Designing a Minibinder for an Anticodon-Binding Domain Protein

The target is an aminoacyl-tRNA synthetase class I anticodon-binding domain-containing protein from a Candidatus Aminicenantes bacterium, possibly just one domain of it: MLPYVREELKNSGLWVDEFENKQRKWFSRLVGLLKQRNRRITDFTPRARPFLSDDYPMEEEAVSKYLKDERLKLLLPKLIQDFSECGDFTAEKVETIIRKRAEKEGVKAALFIHALRVIVLGMKVSPGIFEVLELIGRRKTIKRVQAYFEMQ

The starting design is a 68-residue minibinder: SSWRNAPLTAADREELEAFRVELQEAGFDEEAVDRGVAALELMLRAARDAEARGLDPESEEYSDYMNQ

Predicted complex (target, then binder):
Amino acid sequence: MLPYVREELKNSGLWVDEFENKQRKWFSRLVGLLKQRNRRITDFTPRARPFLSDDYPMEEEAVSKYLKDERLKLLLPKLIQDFSECGDFTAEKVETIIRKRAEKEGVKAALFIHALRVIVLGMKVSPGIFEVLELIGRRKTIKRVQAYFEMQ
Amino acid sequence: SSWRNAPLTAADREELEAFRVELQEAGFDEEAVDRGVAALELMLRAARDAEARGLDPESEEYSDYMNQ
């Protein structure tokens, strides 16, 4: 794209819509292609978005159910500090860190597990959260938690 | 942990390869492609494990089971 066209789109606000629109159109096209091939992958594409982009919807019901506990404002910053200080960011290490922090604070690990799932994926259902966090990675996990609290 | 090792079908493996190609053609970089394909693989293995247990892979019941 020519530099002057790109700058003009940014100034008008259309540039952001074009990038988001391309990714949304890609997801919609993939769903259509899988349906044409008579495949059962169609349920995956909306849930793939958090793995491919930092722009994903947050289910209102999931937020209401799992992100309103007042302890999270104090405890999640401590947990992501632990994440920033750990060695490898593997599923096994992540699980150990979450359970150790929960024990130290006298809360159930489920408090963190449910909150992280909603923050990182935007929904209350997923495969194993520790494997999800390993795939998302340390940097994106920390940024997504911080971004959630900046919106509060 | 055993759900991570649930066997994939031949159709599942074809879906993983097709998804990789579609992500590459859409212009995602190699890191995003690898992450997306790995995510689909986790979800397929979870689905095969849930089916083996007679559970709905999209239920909160199964999600909680996986994270105990």

The site combines a hydrophobic surface on the target's helices (Trp26, Leu30, Phe44, Phe51, Leu52, Leu135) with a loop running from Met123 to Gly128. The binder's first two helices rest on that surface, and its third helix and tail follow the loop. The target also offers charged partners, including Arg37, Arg47, Lys65, Lys124 and Glu131.

Every structure and binding outcome here comes from computation, and nothing has been measured. Each mutant is made from the running best, at first the starting design, and compared with it.

Problem: Binder Ser63 lies against target Val125 and hydrogen-bonds to the backbone of target Ser126. What does S63D do?

Solution: It is predicted to be tolerated, with no real gain, so Ser63 stays. Aspartate keeps the Val125 contact but loses the hydrogen bond. New contacts elsewhere, such as binder Asn67 with target Arg117, may offset the losses.

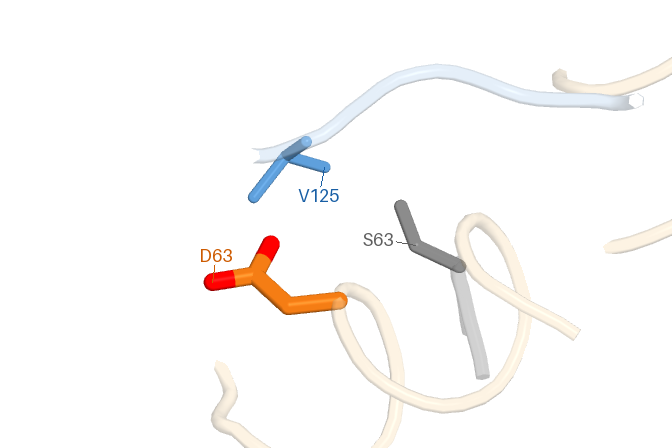
S63D beside target Val125, with the old side chain gray, the new one orange and target residues blue. Only one of the repeated predictions is pictured each time, with dashes for its possible hydrogen bonds; some don't hold up in repeat predictions, and the text doesn't count them.

Problem: Binder Ala38, in the second helix, sits against target Leu135. How does A38E fare?

Solution: Predicted binding is much weaker, and the binder cannot be placed reliably. A larger, charged side chain probably suits this hydrophobic contact poorly.

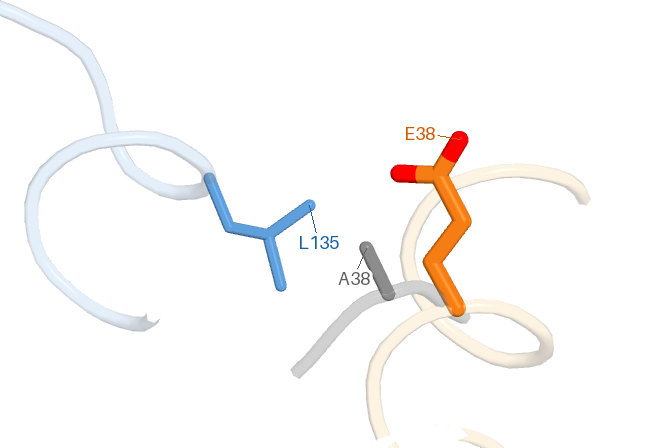
A38E with target Leu135.

Problem: Next door, binder Ala39 meets target Phe51. What follows from A39V?

Solution: The mutant scores below the running best, and its position on the target is uncertain. Valine branches close to the backbone and favors helices less than alanine does, so it may fit badly here.

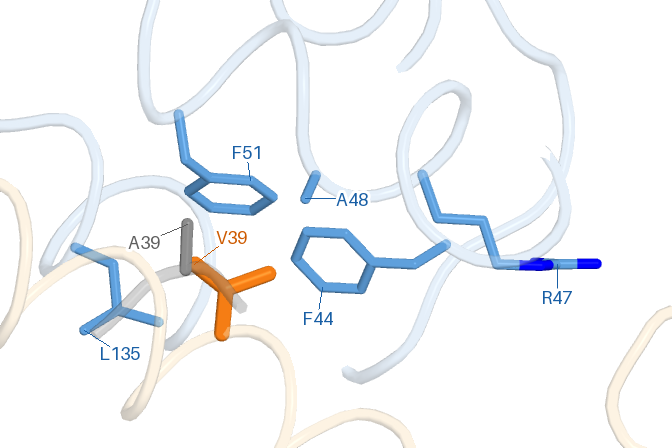
A39V among target Phe44, Arg47, Ala48, Phe51 and Leu135.

Problem: Binder Glu58 forms a salt bridge with target Arg47, near the like-charged target Asp43. Binder Glu60 pairs with target Lys65 and Lys124 and hydrogen-bonds to target Tyr66. What about E58L/E60D?

Solution: The pair is predicted to be harmful. Both new residues only graze the target, and their salt bridges are gone. That loss is a likely cause, though the two substitutions cannot be judged separately here.

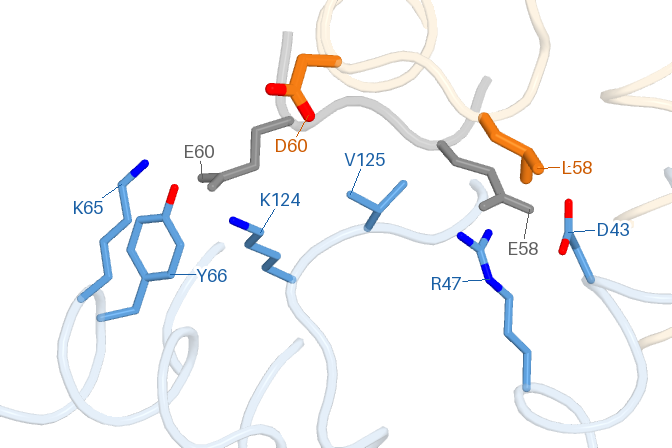
E58L/E60D with target Asp43, Arg47, Lys65, Tyr66, Lys124 and Val125.

Problem: Binder Glu22, in the first helix, has a salt bridge to target Arg37 and a backbone hydrogen bond to target Trp26. How does E22M compare?

Solution: It is predicted to be advantageous and becomes the running best. Methionine rests against target Leu33, Leu34 and Arg37. Removing a charge from beside these leucines seems to be worth more than the salt bridge.

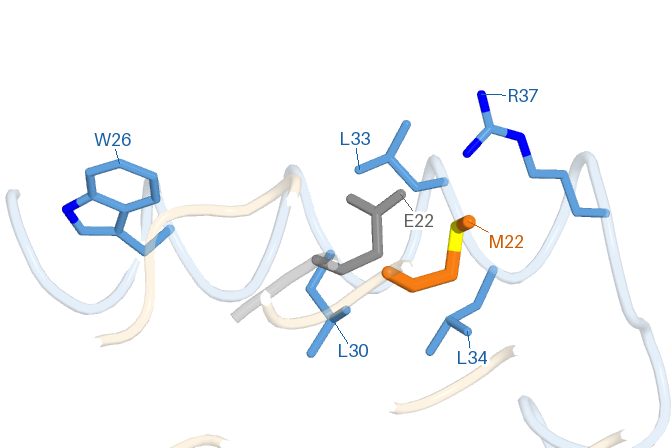
E22M with target Trp26, Leu30, Leu33, Leu34 and Arg37.

Problem: Binder Leu44 touches target Phe44, while binder Glu60 engages target Lys65, Tyr66 and Lys124. What happens with L44F/E60W?

Solution: The mutant scores far below the running best, and the binder shifts. The new phenylalanine still meets target Phe44, and the tryptophan lies against target Tyr66, Lys124 and Val125. Ring contacts may be a poor replacement for Glu60's salt bridges, but either substitution could be responsible.

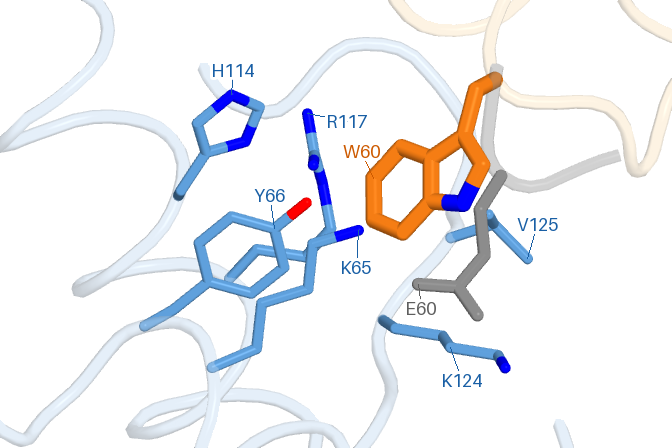
E60W with target Lys65, Tyr66, His114, Arg117, Lys124 and Val125.

Problem: In the binder's tail, Met66 rests on target Pro127 and Gly128. What is the effect of M66F?

Solution: Predicted binding is weaker. Phenylalanine finds no lasting partner, binder Asn67 loses its hydrogen bonds to target Arg99 and Ile129, and binder Arg4 loses its salt bridge to target Glu131. The ring may unsettle its neighbors, though which loss matters is unclear.

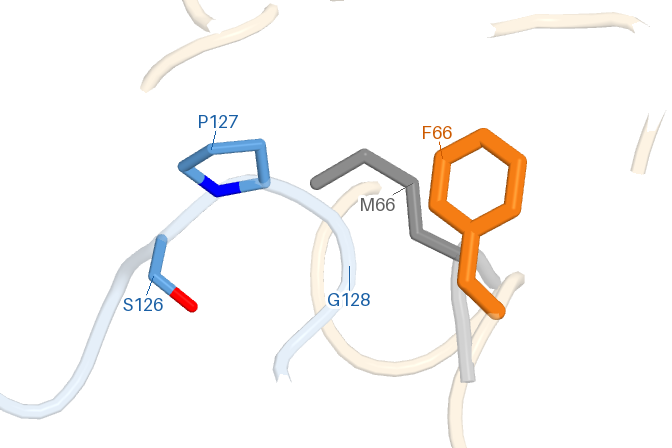
M66F beside target Ser126, Pro127 and Gly128.

Problem: Return to binder Ala39 and its partner, target Phe51. What does A39G do?

Solution: This substitution is predicted to be damaging. Glycine only brushes target Phe51 and Leu135, and it tends to loosen helices. Taken with the valine result, this suggests that alanine offers both the fitting size and good helix support.

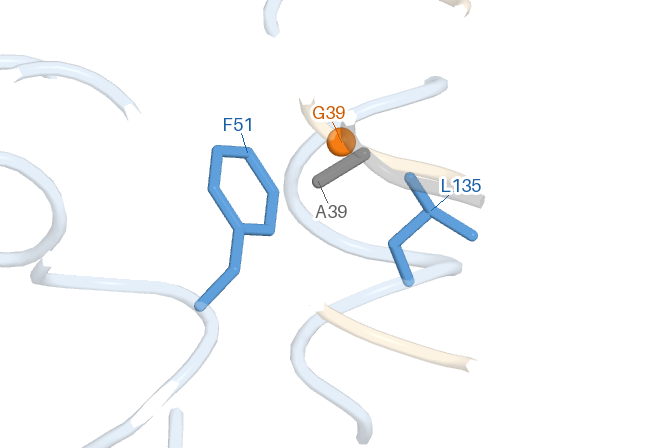
A39G with target Phe51 and Leu135.

Problem: Binder Met43, in the second helix, contacts target Arg47 in the running best. How does M43W fare?

Solution: Predicted binding is much stronger, and this mutant is the new running best. Tryptophan touches target Phe44 and Arg47 on one side and target Val125, Ser126 and Pro127 on the other. Its broad ring probably fills the space between helix and loop that methionine leaves partly open.

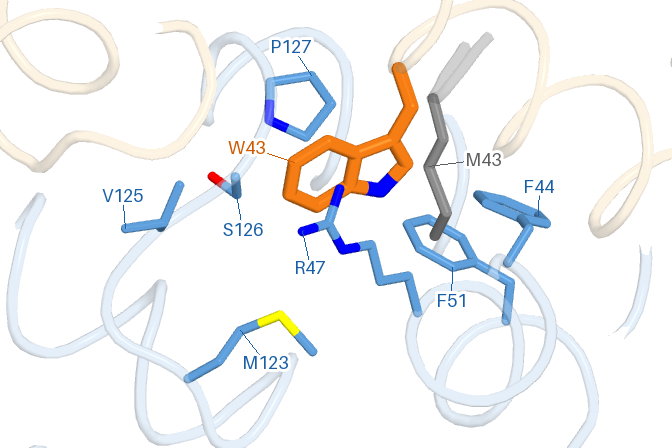
M43W among target Phe44, Arg47, Phe51, Met123, Val125, Ser126 and Pro127.

Problem: Near the binder's N-terminus, Arg4 makes a salt bridge with target Glu131. What comes of R4P?

Solution: It scores below the running best. Proline has no consistent target contact, the binder moves, and its Trp43 loses touch with target Val125. The arginine may help hold this end in place, or proline may distort the loop.

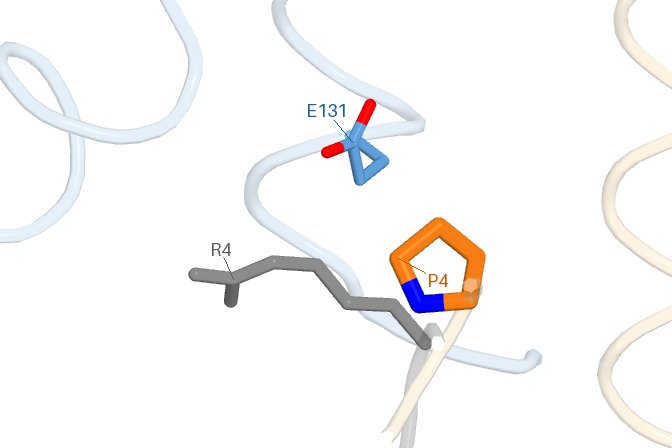
R4P with target Glu131.

Problem: Binder Leu42 lies against target Pro127 and Glu131. What does L42Q change?

Solution: The substitution is predicted to be very harmful. Glutamine retains only the Pro127 contact. A polar amide is probably costly in a sheltered spot that suits leucine's hydrocarbon.

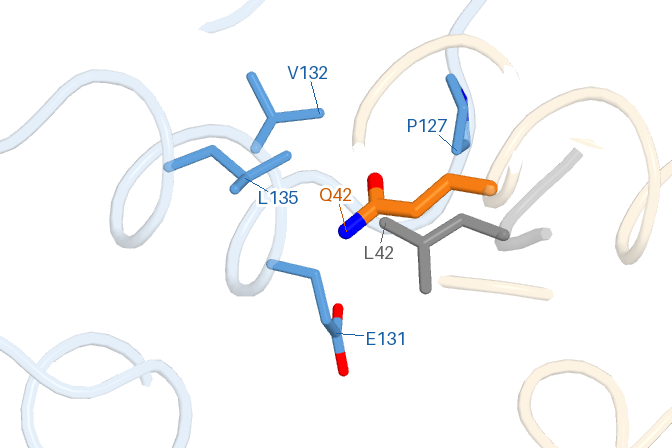
L42Q with target Pro127, Glu131, Val132 and Leu135.

Problem: Binder Glu25 now forms a salt bridge with target Arg37. How does E25N compare?

Solution: The mutant is predicted to bind more weakly. Asparagine touches target Phe19 instead, and binder Glu15 loses its salt bridge to target Arg40. Without the charge at position 25, the first helix may settle less favorably.

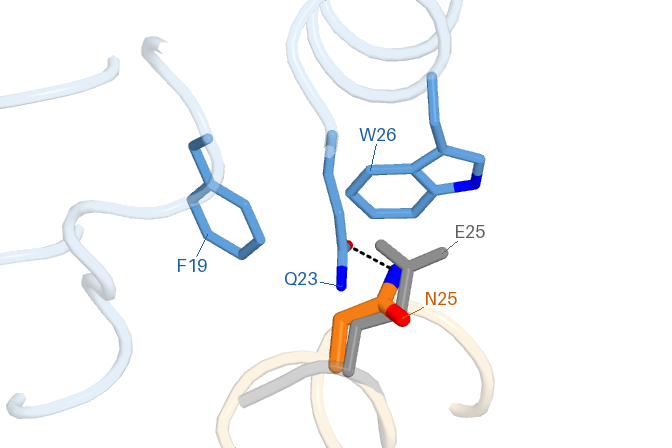
E25N near target Phe19, Gln23 and Trp26, with the old binder laid onto the new pose.

Problem: Binder Ala38 touches target Leu135, and binder Trp43 spans from target Phe44 to the loop. What follows from A38P/W43L?

Solution: Together they are predicted to be severely damaging. Proline still meets Leu135, while leucine reaches only target Arg47 and Pro127. A kinked helix and the loss of the large ring are both plausible causes, and this mutant cannot separate them.

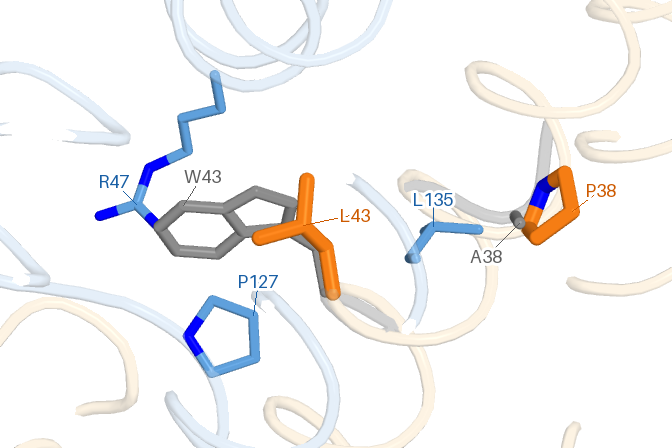
A38P/W43L with target Arg47, Pro127 and Leu135, the old binder laid onto the new pose.

Problem: Binder Leu23 contacts target Leu52. Binder Arg35, near the like-charged target Lys140, lies along target Phe51 and Leu135 and hydrogen-bonds to Phe51's backbone. What about L23E/R35I?

Solution: This pair scores far below the running best and yields no trustworthy binding arrangement. Glutamate would bring charge to a hydrophobic patch, and isoleucine cannot make arginine's side-chain hydrogen bond. Either could explain the result.

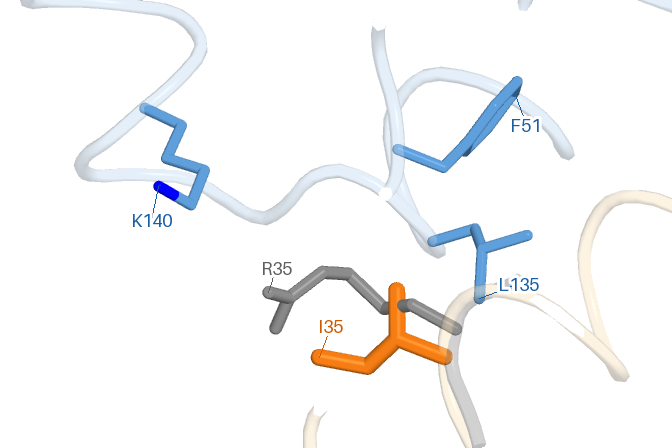
R35I near target Phe51, Leu135 and Lys140, with the mutant laid onto the earlier design's pose.

Problem: Binder Met22 currently rests on target Leu34. What is the effect of M22F?

Solution: It is predicted to be harmless but no improvement, so Met22 is kept. The ring contacts target Trp26, Leu30 and Ile41, while binder Phe28 parts from Trp26. This position appears to accept different nonpolar shapes without rewarding bulk.

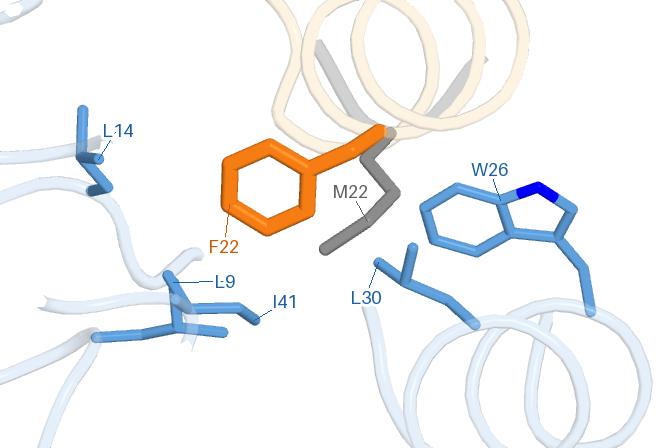
M22F with target Leu9, Leu14, Trp26, Leu30 and Ile41, the old binder laid onto the new pose.

Problem: Binder Ala18 just reaches target Ile41. Binder Asn67 touches target Ile113 and Ile129, with hydrogen bonds to target Arg99 and the Ile129 backbone. How does A18M/N67Q fare?

Solution: Predicted binding is weaker, and the binder repositions. Methionine gains target Leu30, Leu33 and Leu34, but glutamine drops the Ile129 hydrogen bond, and the salt bridge from binder Glu15 to target Arg40 breaks. The disruption may outweigh the added packing, though neither substitution can be singled out.

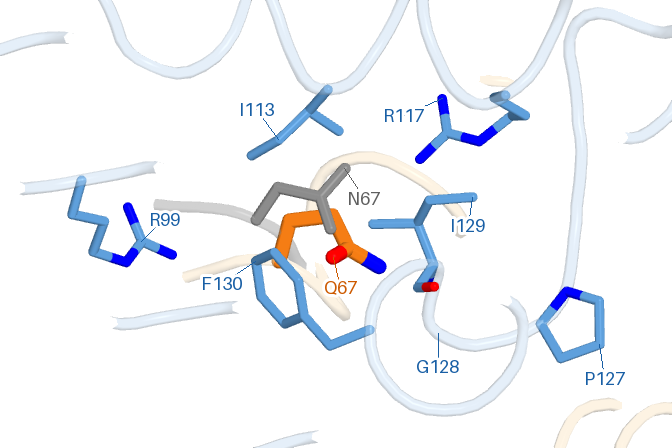
N67Q with target Arg99, Ile113, Arg117, Pro127, Gly128, Ile129 and Phe130.

Problem: Binder Asp64, in the third helix, hydrogen-bonds to target His114. What does D64Q do?

Solution: The mutant scores below the running best. Glutamine makes only faint contact with His114. A short, negative side chain probably suits this spot, which also lies near target Arg117.

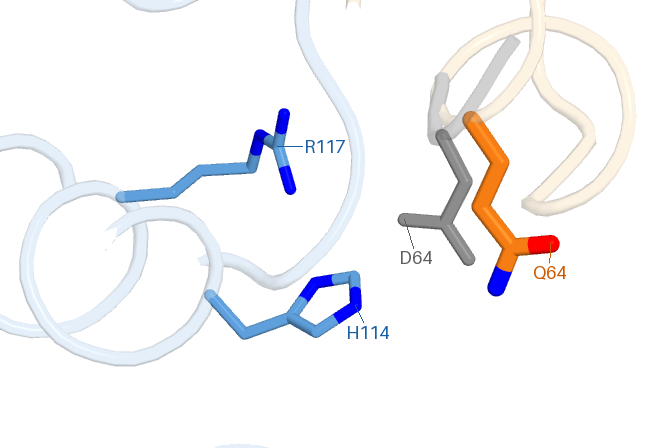
D64Q with target His114 and Arg117.

Problem: Binder Met22 touches target Leu34, and binder Met66 touches target Pro127 and Gly128. What happens with M22A/M66Y?

Solution: The pair is predicted to be helpful and becomes the running best. Alanine keeps the Leu34 contact, while tyrosine merely skims target Arg99. Elsewhere, binder Trp43 gains target Met123, binder Ala46 gains target Pro127, and binder Ser63 bonds through its backbone to target Arg117, although binder Asn67 loses its hydrogen bonds. The binder may sit more closely against the loop, but the new side chains' own contacts do not explain the gain, and neither can take sole credit.

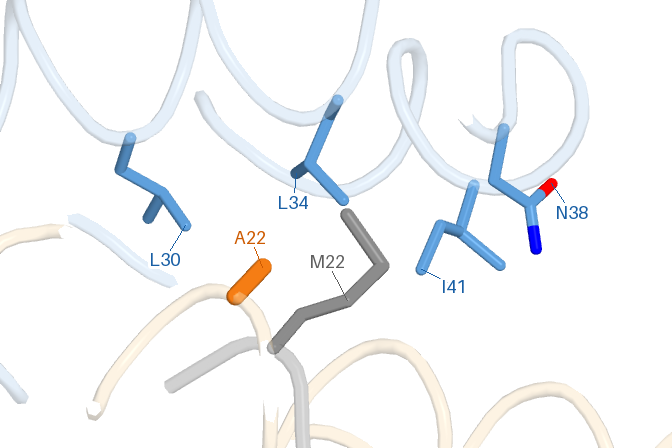
M22A with target Leu30, Leu34, Asn38 and Ile41.

Problem: Binder Glu60 still pairs with target Lys65 and Lys124 and hydrogen-bonds to target Tyr66. What does E60D do on its own?

Solution: Predicted binding is far weaker. Aspartate keeps Lys65 and Tyr66 but loses Lys124, and binder Ser63 and Asp64 both lose their bonds to target Arg117. The charge is unchanged, so glutamate's extra length is probably what lets it engage both lysines.

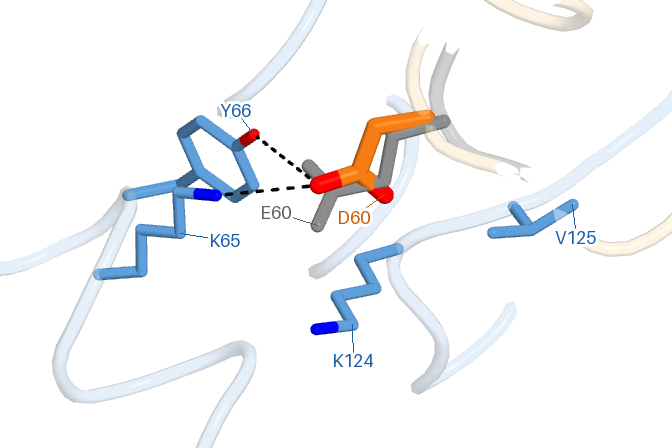
E60D with target Lys65, Tyr66, Lys124 and Val125.

The best design overall is the M22A/M66Y mutant, which differs from the start by E22A/M43W/M66Y. It scores far above the starting design, and its interface is predicted with confidence: SSWRNAPLTAADREELEAFRVALQEAGFDEEAVDRGVAALELWLRAARDAEARGLDPESEEYSDYYNQ

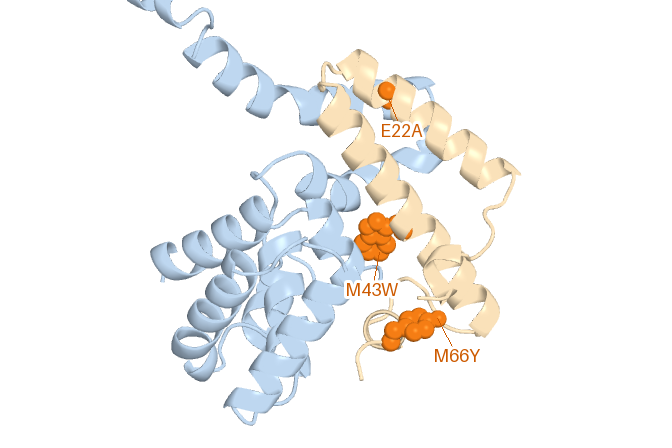
The final complex, with the target pale blue, the binder pale orange and the side chains that differ from the start as orange spheres.

The predictions favor a hydrophobic center built on the binder's second helix. Tryptophan at position 43, the clearest single gain, joins target Phe44 and Arg47 to the loop around Pro127. Beside it, the models prefer leucine at 42 and alanine at 38 and 39, facing target Pro127, Leu135 and Phe51. Binder Phe19, Leu23 and Phe28 cover the neighboring hydrophobic surface, and Arg35 bonds to the backbone of target Phe51, although none of these is tested alone. Position 22, by target Leu34, favors a nonpolar residue and need not be large.

Around the edge, the predictions favor charged side chains of suitable length: binder Glu60 for target Lys65 and Lys124, Asp64 for target His114 and Arg117, Glu25 for target Arg37, and Arg4 for target Glu131. Binder position 63 accepts serine or aspartate, while the value of tyrosine at 66 remains uncertain.

The models argue against charge at 38, a polar side chain at 42, valine or glycine at 39, proline at 4, neutral amides at 25 and 64, and a shortened Glu60. They also caution against adding bulk for its own sake, since a large ring helps at position 43, where it can reach both helix and loop, but makes no difference at 22.